Antibody substitutions against a Poribacteria WGR domain-containing protein

An arginine projects from a strand of the target, its positive charge set close to a run of glutamates. The target is a WGR domain-containing protein from a Poribacteria bacterium, possibly just one domain of it, and the binder is an antibody Fv. All structures and binding outcomes here come from computation, not measurement.

Target sequence: MYTYEEIEFRIPVREGFYNYRQKVSPAYLVIDIDIPWASIVVHRKPGKPDDRWYVSEFSTGGSINIPKSTSRDEAVQHAVAKIRQLGREGYQKGLL

Starting antibody: VH: EVQLVQSGAEVKKPGASVKVSCKASGYRFTRYFIYWVRQAPGQGLEWIGEIIVRNGNTNFNEKFKSRATLTVDTSTSTAYLELSSLRSEDTAVYYCARSPGMAYWGQGTLVTVSS VL: DIQMTQSPSSLSASVGDRVTITCKASQNIGNDLAWFQQKPGKAPKGLIRSASTLQSGVPSRFSGSGSGTDFTLTISSLQPEDFATYYCQQSDDDPWTFGQGTKVEIK

Predicted complex (target, then binder):
């Protein structure tokens, strides 16, 4: 079980040829993932929800690819596993 | 407790610029957004824009985009609004507010623009 | 721009009354709607976010409901300190916009 703090959050979105930052709601900063060099936000997709939870990197809004997850805890578990698999260097490289 | 403390009132002439500060305390400054809103005398509230404190990215009401600059100094936990090319219509109380949902507001800064 | 229309523009009520203020958005904004209280000469104070989530420290007599285009703020038992102007605000699309306000006066 993770600790969550509700925040406002925007992610980069492409719509046709336009790029902008779109609000996602609700969004939660995950406090206790025990990875000091990573920070993640669990949120719904932009626009109308599809009953999934998504995870993005806090600083950039960059997506973290995870399996379909219908609970917040499940989404975060998948994201943490992915981040640990990538390691610090792989994680930081993926943000660029 | 969360506090947002703004700089004092300003009197400016048309064409000048103003820079309003908003010092945050009682929370982790980089965790939240800072919003800027104004209220002309006897009028409602108007959203100016926001700054994503953690990365400095901004989103503006298009009405202000060419004249407004939002910045932060994380070492002092302070956000700034700079508004240039001031006109009499810019006379208002300027507020900063913190996410989510603008729960916390600064006390306001009166900016008076008159010739 | 999304227009936010509040009703009524003003009302008078007695202490203990149930007060209802409505807010209508010009398009579907989901639940991206907040309510604020502003007393004369003071900064606004957040009451409700996400249509129905009470902000920390706000008395339970305040509640919000609605989704899509029609939203309601309810004060279940009006208190003397509730004399203020109330604003709704959408955060679904930029620019974020506020309703015109509803002034609540205590008889």
């Amino acid at each position: 079980m993770y600790t969550y703090e509700e925040i406002e959050f925007r992610i980069p979105v492409r719509e046709g040829f336009y790029n902008y930052r779109q609000k996602v709601s609700p969004a939660y900063l995950v406090i206790d993932i025990d990875i000091p060099w990573a920070s993640i936000v669990v949120h719904r997709k932009p626009g109308k929800p599809d009953d999934r939870w998504y995870v993005s990197e806090f600083s950039t809004g960059g997506s973290i690819n995870i399996p379909k997850s219908t609970s917040r805890d499940e989404a975060v578990q998948h994201a943490v596993a992915k981040i640990r698999q990538l390691g610090r260097e792989g994680y930081q490289k993926g943000l660029l | 407790e969360v506090q947002l403390v703004q700089s004092g009132a300003e009197v400016k002439k048309p064409g000048a610029s103003v820079k309003v500060s908003c010092k945050a305390s009682g929370y982790r400054f980089t965790r939240y957004f800072i919003y800027w809103v104004r209220q002309a005398p006897g009028q409602g509230l108007e959203w100016i824009g926001e700054i994503i404190v953690r990365n400095g990215n901004t989103n503006f009401n298009e009405k202000f985009k060419s004249r407004a600059t939002l910045t932060v100094d994380t070492s002092t936990s302070t956000a700034y609004l700079e508004l240039s090319s001031l006109r009499s219509e810019d006379t208002a109380v300027y507020y900063c507010a913190r996410s989510p949902g603008m729960a916390y507001w600064g006390q306001g800064t009166l900016v008076t623009v008159s010739s | 721009d999304i227009q936010m229309t509040q009703s009524p523009s003003s009302l008078s009520a007695s202490v203990g009354d149930r007060v209802t203020i409505t807010c209508k958005a010009s398009q579907n904004i989901g639940n991206d709607l907040a309510w604020f209280q502003q007393k004369p000469g003071k900064a606004p104070k957040g009451l409700i976010r996400s249509a129905s989530t009470l902000q920390s420290g706000v008395p339970s007599r305040f509640s919000g409901s609605g989704s899509g285009t029609d939203f309601t703020l309810t004060i279940s038992s009006l208190q003397p300190e509730d004399f203020a102007t109330y604003y709704c605000q959408q955060s679904d699309d930029d620019p974020w916009t506020f309703g015109q306000g509803t002034k609540v006066e205590i008889k």

Residues are numbered sequentially along each chain, not by an antibody convention. That arginine is target Arg10, and in the starting model it forms salt bridges with heavy-chain Glu50 and light-chain Asp94. Each mutant is made from and compared with the parent sequence, meaning the best design so far.

1. Q: Heavy-chain Arg54, in CDR-H2, rests against target Phe9 and Phe58 and hydrogen bonds to the Phe58 backbone. What does p.Arg54Trp do? A: It is predicted to be neutral, and the parent sequence stays. Tryptophan keeps these contacts and adds packing against target Ser59, which suggests that this aromatic patch does not need a positive charge.

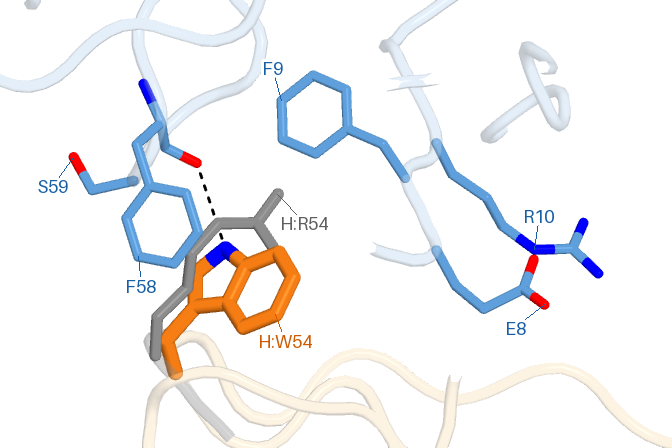
Heavy-chain p.Arg54Trp near target Phe9, Phe58 and Ser59, with the old side chain gray, the new one orange and target residues blue. These views use one predicted model apiece and draw its polar contacts as dashes; the description keeps to bonds found in a majority of the models.

2. Q: Heavy-chain Asn55, also in CDR-H2, hydrogen bonds to the backbone of target Ser59. How does p.Asn55Gly fare? A: It underperforms badly in silico and is dropped. No reliable pose emerges. Glycine has no side chain to offer a hydrogen bond, and it may also loosen the loop.

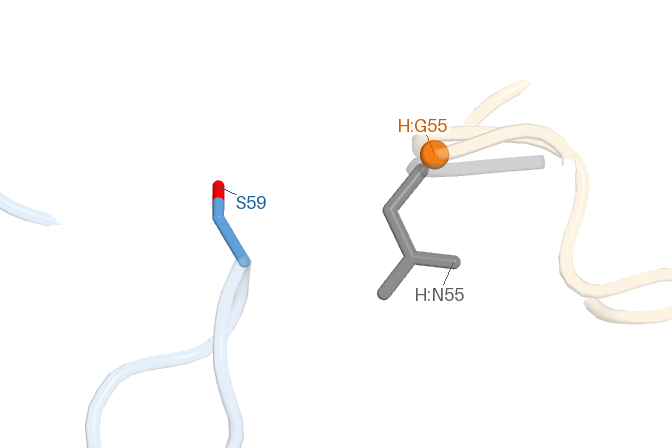
Heavy-chain p.Asn55Gly beside target Ser59.

3. Q: Heavy-chain Ala103, in CDR-H3, makes no consistent contact with the target. What follows from p.Ala103Gly? A: The mutant ranks lower and is set aside. Its placement on the target is uncertain, and direct contacts do not explain the result. Perhaps the methyl group helps the loop hold its shape.

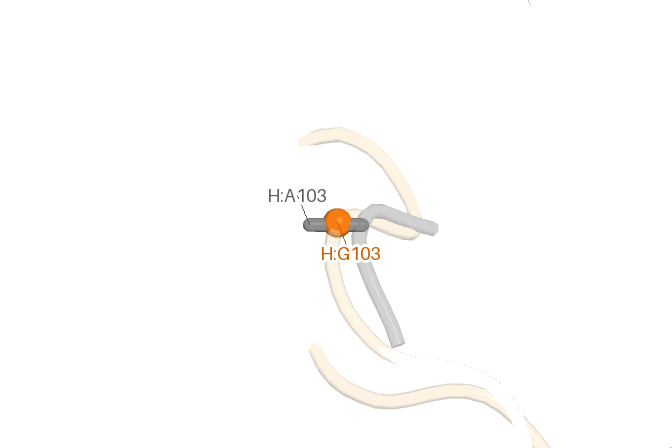
Heavy-chain p.Ala103Gly, with no target residue near enough to draw.

4. Q: Heavy-chain Arg31, in CDR-H1, forms a salt bridge with target Glu5 and lies against Glu5 and Leu29. Heavy-chain Ile52, in CDR-H2, only grazes target Arg10 and Arg21. What about p.Arg31Phe+p.Ile52Val? A: The pair is computed to be strongly unfavorable and is not kept. The complex cannot be modelled with confidence. Phenylalanine cannot replace the salt bridge and valine shortens the reach toward the arginines, but neither substitution can be blamed alone.

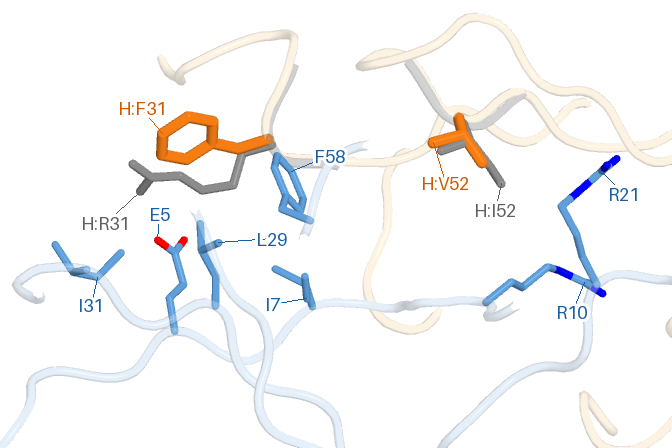
Heavy-chain p.Arg31Phe+p.Ile52Val laid onto the earlier design's pose, near target Glu5, Arg10, Arg21 and Leu29.

5. Q: Heavy-chain Pro100, in CDR-H3, sits against target Glu8. What is the effect of p.Pro100Asn? A: The modelled interaction gets much weaker, so proline stays. The mutant has no dependable pose. Proline restricts its own backbone, and that stiffness may shape the short loop that faces Glu8.

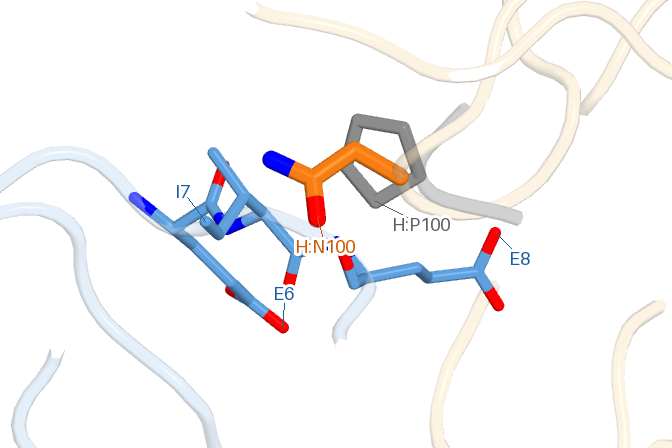
Heavy-chain p.Pro100Asn laid onto the earlier design's pose, beside target Glu6, Ile7 and Glu8.

6. Q: Light-chain Asp32, in CDR-L1, forms a salt bridge with target Lys23, while light-chain Trp96, in CDR-L3, brushes target Glu8, Arg10 and Lys23. How does p.Asp32Gln+p.Trp96Tyr compare? A: It outperforms the parent sequence in silico and takes its place. Gln32 hydrogen bonds to target Lys23 and Ser25, the Tyr96 side chain hydrogen bonds to target Arg10, and heavy-chain Ile52 now packs against Arg10 too. The longer amide and the new hydroxyl plausibly outweigh the lost salt bridge, though their separate contributions are unknown.

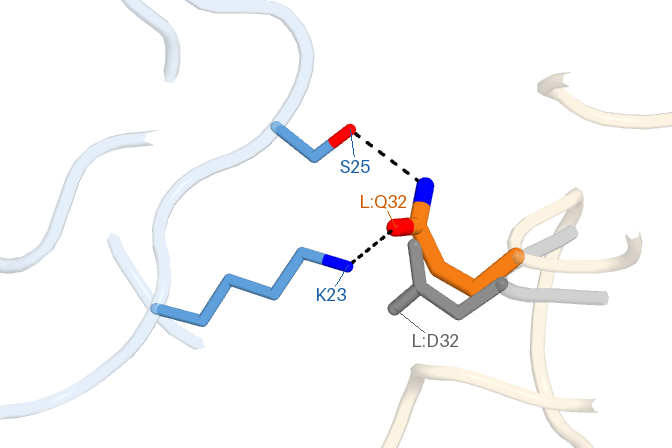
Light-chain p.Asp32Gln with target Lys23 and Ser25.

7. Q: Heavy-chain Glu50, in CDR-H2, makes a salt bridge to target Arg10. What happens with p.Glu50Gln? A: This mutant ranks far lower and is discarded. No convincing pose is found. Glutamine has nearly the shape of glutamate but no charge, so the negative charge beside Arg10 is probably what matters.

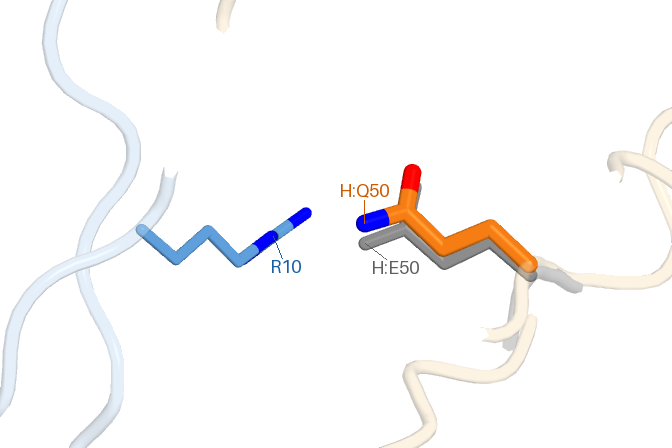
Heavy-chain p.Glu50Gln laid onto the earlier design's pose, next to target Arg10.

8. Q: Heavy-chain Gly101, in CDR-H3, hydrogen bonds through its backbone to target Glu8. Where does p.Gly101Glu land? A: It is predicted to be deleterious, and glycine is retained. The new glutamate hardly meets Glu8, and the hydrogen bond is gone. Heavy-chain Tyr32 also loses its packing on target Ile7, as does heavy-chain Pro100 on Glu8. Added bulk and a like charge probably push the loop away.

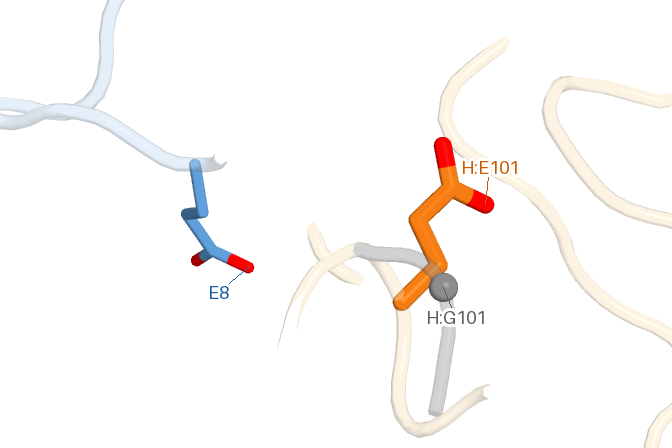
Heavy-chain p.Gly101Glu near target Glu8.

9. Q: Heavy-chain Asn57, in CDR-H2, leans on target Arg21. What comes of p.Asn57Ile? A: It ranks about level, leaving the parent sequence unchanged. Isoleucine leans on Arg21 as well, so this contact seems not to need an amide. Heavy-chain Pro100 and Gly101 lose their contacts with target Glu8, with no evident net cost.

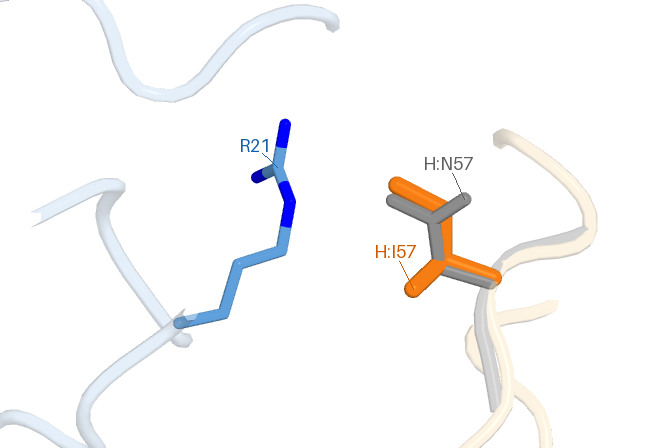
Heavy-chain p.Asn57Ile against target Arg21.

10. Q: Heavy-chain Ser99, in CDR-H3, packs against target Glu8. How does p.Ser99Gly do? A: The modelled interaction gets stronger, and this mutant becomes the parent sequence. Gly99 scarcely contacts Glu8, and heavy-chain Pro100 no longer packs on it. Heavy-chain Tyr35, however, now packs against Glu8 as well as hydrogen bonding to it. Removing the side chain may give the glutamate room to settle against the tyrosine.

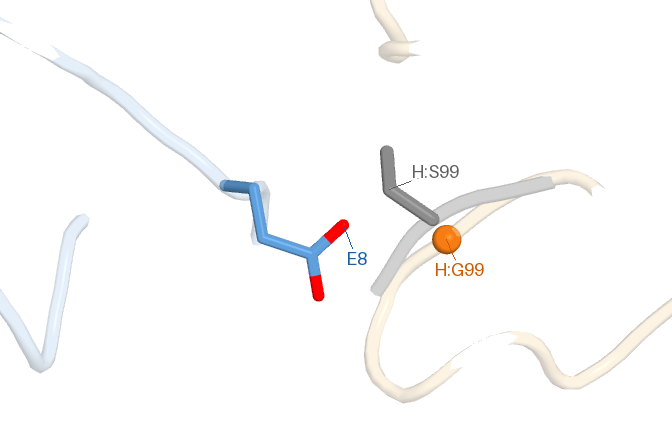
Heavy-chain p.Ser99Gly beside target Glu8.

11. Q: Heavy-chain Pro100 now has only glancing contact with target Glu6 and Glu8. What does p.Pro100Tyr bring? A: It is computed to be highly unfavorable and is not carried forward. Tyrosine does hydrogen bond to target Glu6, pack along Glu6, Ile7 and Glu8, and bond to Glu8 through its backbone. Yet heavy-chain Tyr32 loses its packing on target Ile7, and heavy-chain Gly101 loses its bond to Glu8. Together with the asparagine mutant, this suggests that the loop shape set by proline counts for more than extra contacts.

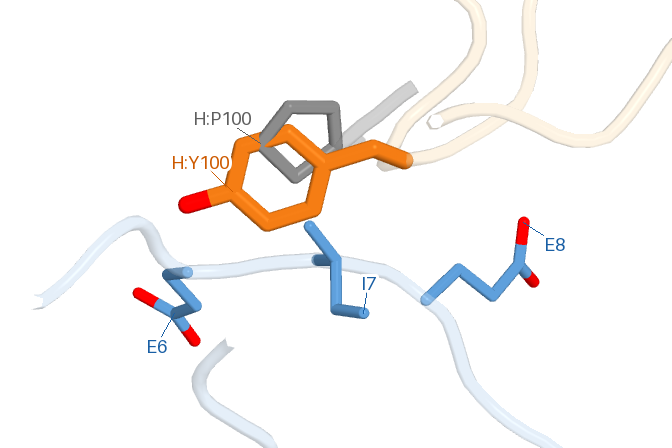
Heavy-chain p.Pro100Tyr with target Glu6, Ile7 and Glu8.

12. Q: Heavy-chain Tyr32, in CDR-H1, hydrogen bonds to target Glu5 and packs against Glu5 and Ile7. What is the result of p.Tyr32Ser? A: The mutant underperforms by a wide margin in silico, so tyrosine remains. Serine makes no lasting contact with the target. It still has a hydroxyl, but apparently the ring is needed to carry that group to Glu5 and to cover Ile7.

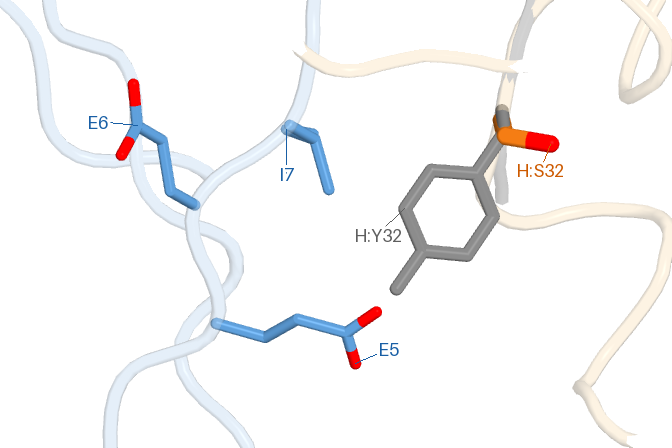
Heavy-chain p.Tyr32Ser near target Glu5, Glu6 and Ile7.

13. Q: Heavy-chain Gly99 only just reaches target Glu8. How does p.Gly99Thr turn out? A: It ranks lower, and the parent sequence keeps its glycine. Threonine packs on Glu8 and heavy-chain Pro100 gains packing on target Ile7. However, heavy-chain Gly101 loses its bond to Glu8, which now lies close to the like-charged heavy-chain Glu50. With serine also behind glycine, a side chain here seems to crowd Glu8.

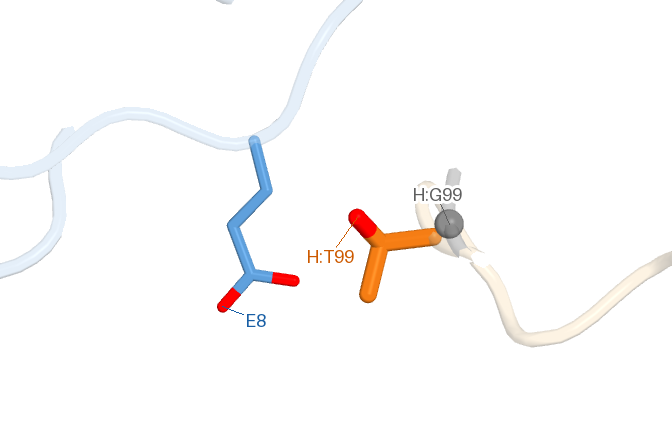
Heavy-chain p.Gly99Thr next to target Glu8.

14. Q: Heavy-chain Thr58, in CDR-H2, hydrogen bonds through its backbone to target Arg21. What does p.Thr58Ile do to the ranking? A: The substitution is predicted to be neutral and is not adopted. Isoleucine makes the same backbone bond, which is probably why the side chain makes little difference.

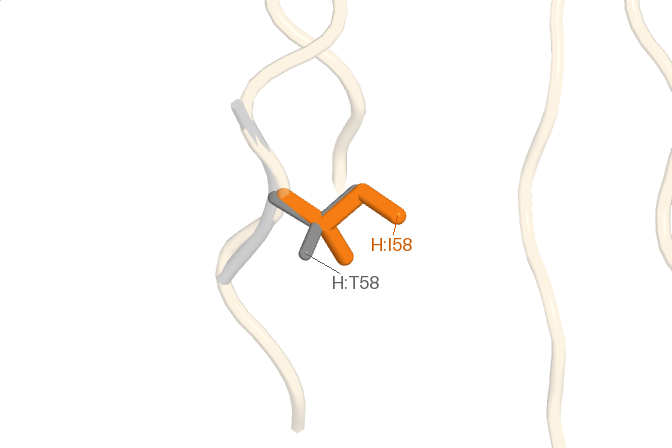
Heavy-chain p.Thr58Ile, with no target residue close enough to be shown.

15. Q: Heavy-chain Arg54 now packs on target Phe9, Phe58 and Ser59 and hydrogen bonds to the backbones of target Arg10 and Phe58. What about p.Arg54Val? A: It is predicted to be beneficial and is carried forward. Valine keeps only the packing on Phe58 and Ser59, so the contacts alone do not explain the gain. A compact hydrophobic side chain may fit here at less cost than a long, flexible one. Bulky tryptophan, tried in an earlier parent sequence, only matched arginine.

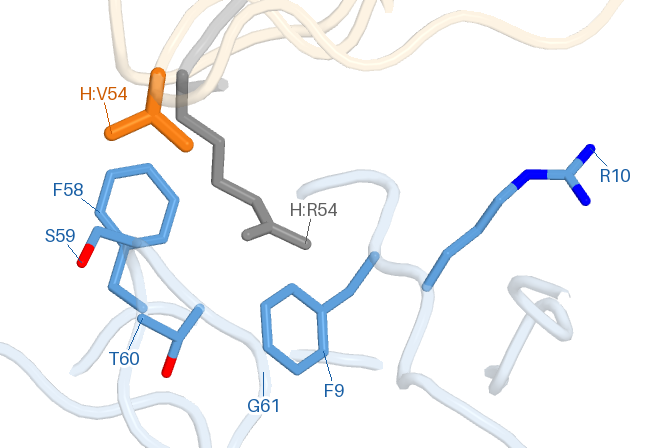
Heavy-chain p.Arg54Val near target Phe9, Arg10, Phe58 and Ser59.

The best design overall combines heavy-chain p.Arg54Val+p.Ser99Gly with light-chain p.Asp32Gln+p.Trp96Tyr. It ranks far higher than the starting antibody, and its interface is predicted with confidence.

Final antibody: VH: EVQLVQSGAEVKKPGASVKVSCKASGYRFTRYFIYWVRQAPGQGLEWIGEIIVVNGNTNFNEKFKSRATLTVDTSTSTAYLELSSLRSEDTAVYYCARGPGMAYWGQGTLVTVSS VL: DIQMTQSPSSLSASVGDRVTITCKASQNIGNQLAWFQQKPGKAPKGLIRSASTLQSGVPSRFSGSGSGTDFTLTISSLQPEDFATYYCQQSDDDPYTFGQGTKVEIK

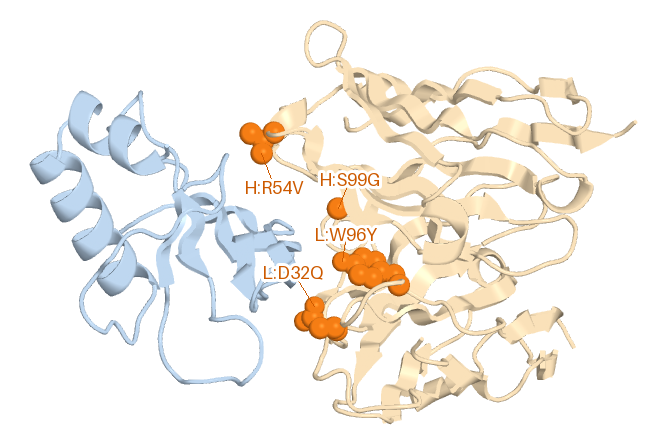
The whole final complex, with the target pale blue, the binder pale orange and the side chains that differ from the start as orange spheres.

For target Arg10, the predictions favor acidic partners, above all heavy-chain Glu50. Light-chain Asp94 and Tyr96 add polar contacts, and heavy-chain Phe33, Ile52 and Asn59 pack around it. Target Glu8 appears to want room, with heavy-chain Tyr35 as a hydrogen bond partner and a compact Gly99-Pro100-Gly101 loop alongside.

At the acidic strand, the favored design pairs heavy-chain Arg31 with target Glu5 and light-chain Arg49 with target Glu6, although neither arginine is tested alone. The ring of heavy-chain Tyr32 bridges target Glu5 and Ile7. Target Lys23 accepts neutral polar partners in light-chain Gln32 and Ser91. Near target Phe58 and Ser59, the predictions favor a small hydrophobic residue at heavy-chain position 54, followed by the hydrogen-bonding Asn55. Heavy-chain positions 57 and 58, by target Arg21, each tolerate isoleucine without gain.

In the heavy chain, the predictions argue against neutralizing Glu50, shrinking Tyr32, replacing Pro100, putting glycine at 55 or 103, or adding bulk or negative charge at the glycines beside target Glu8.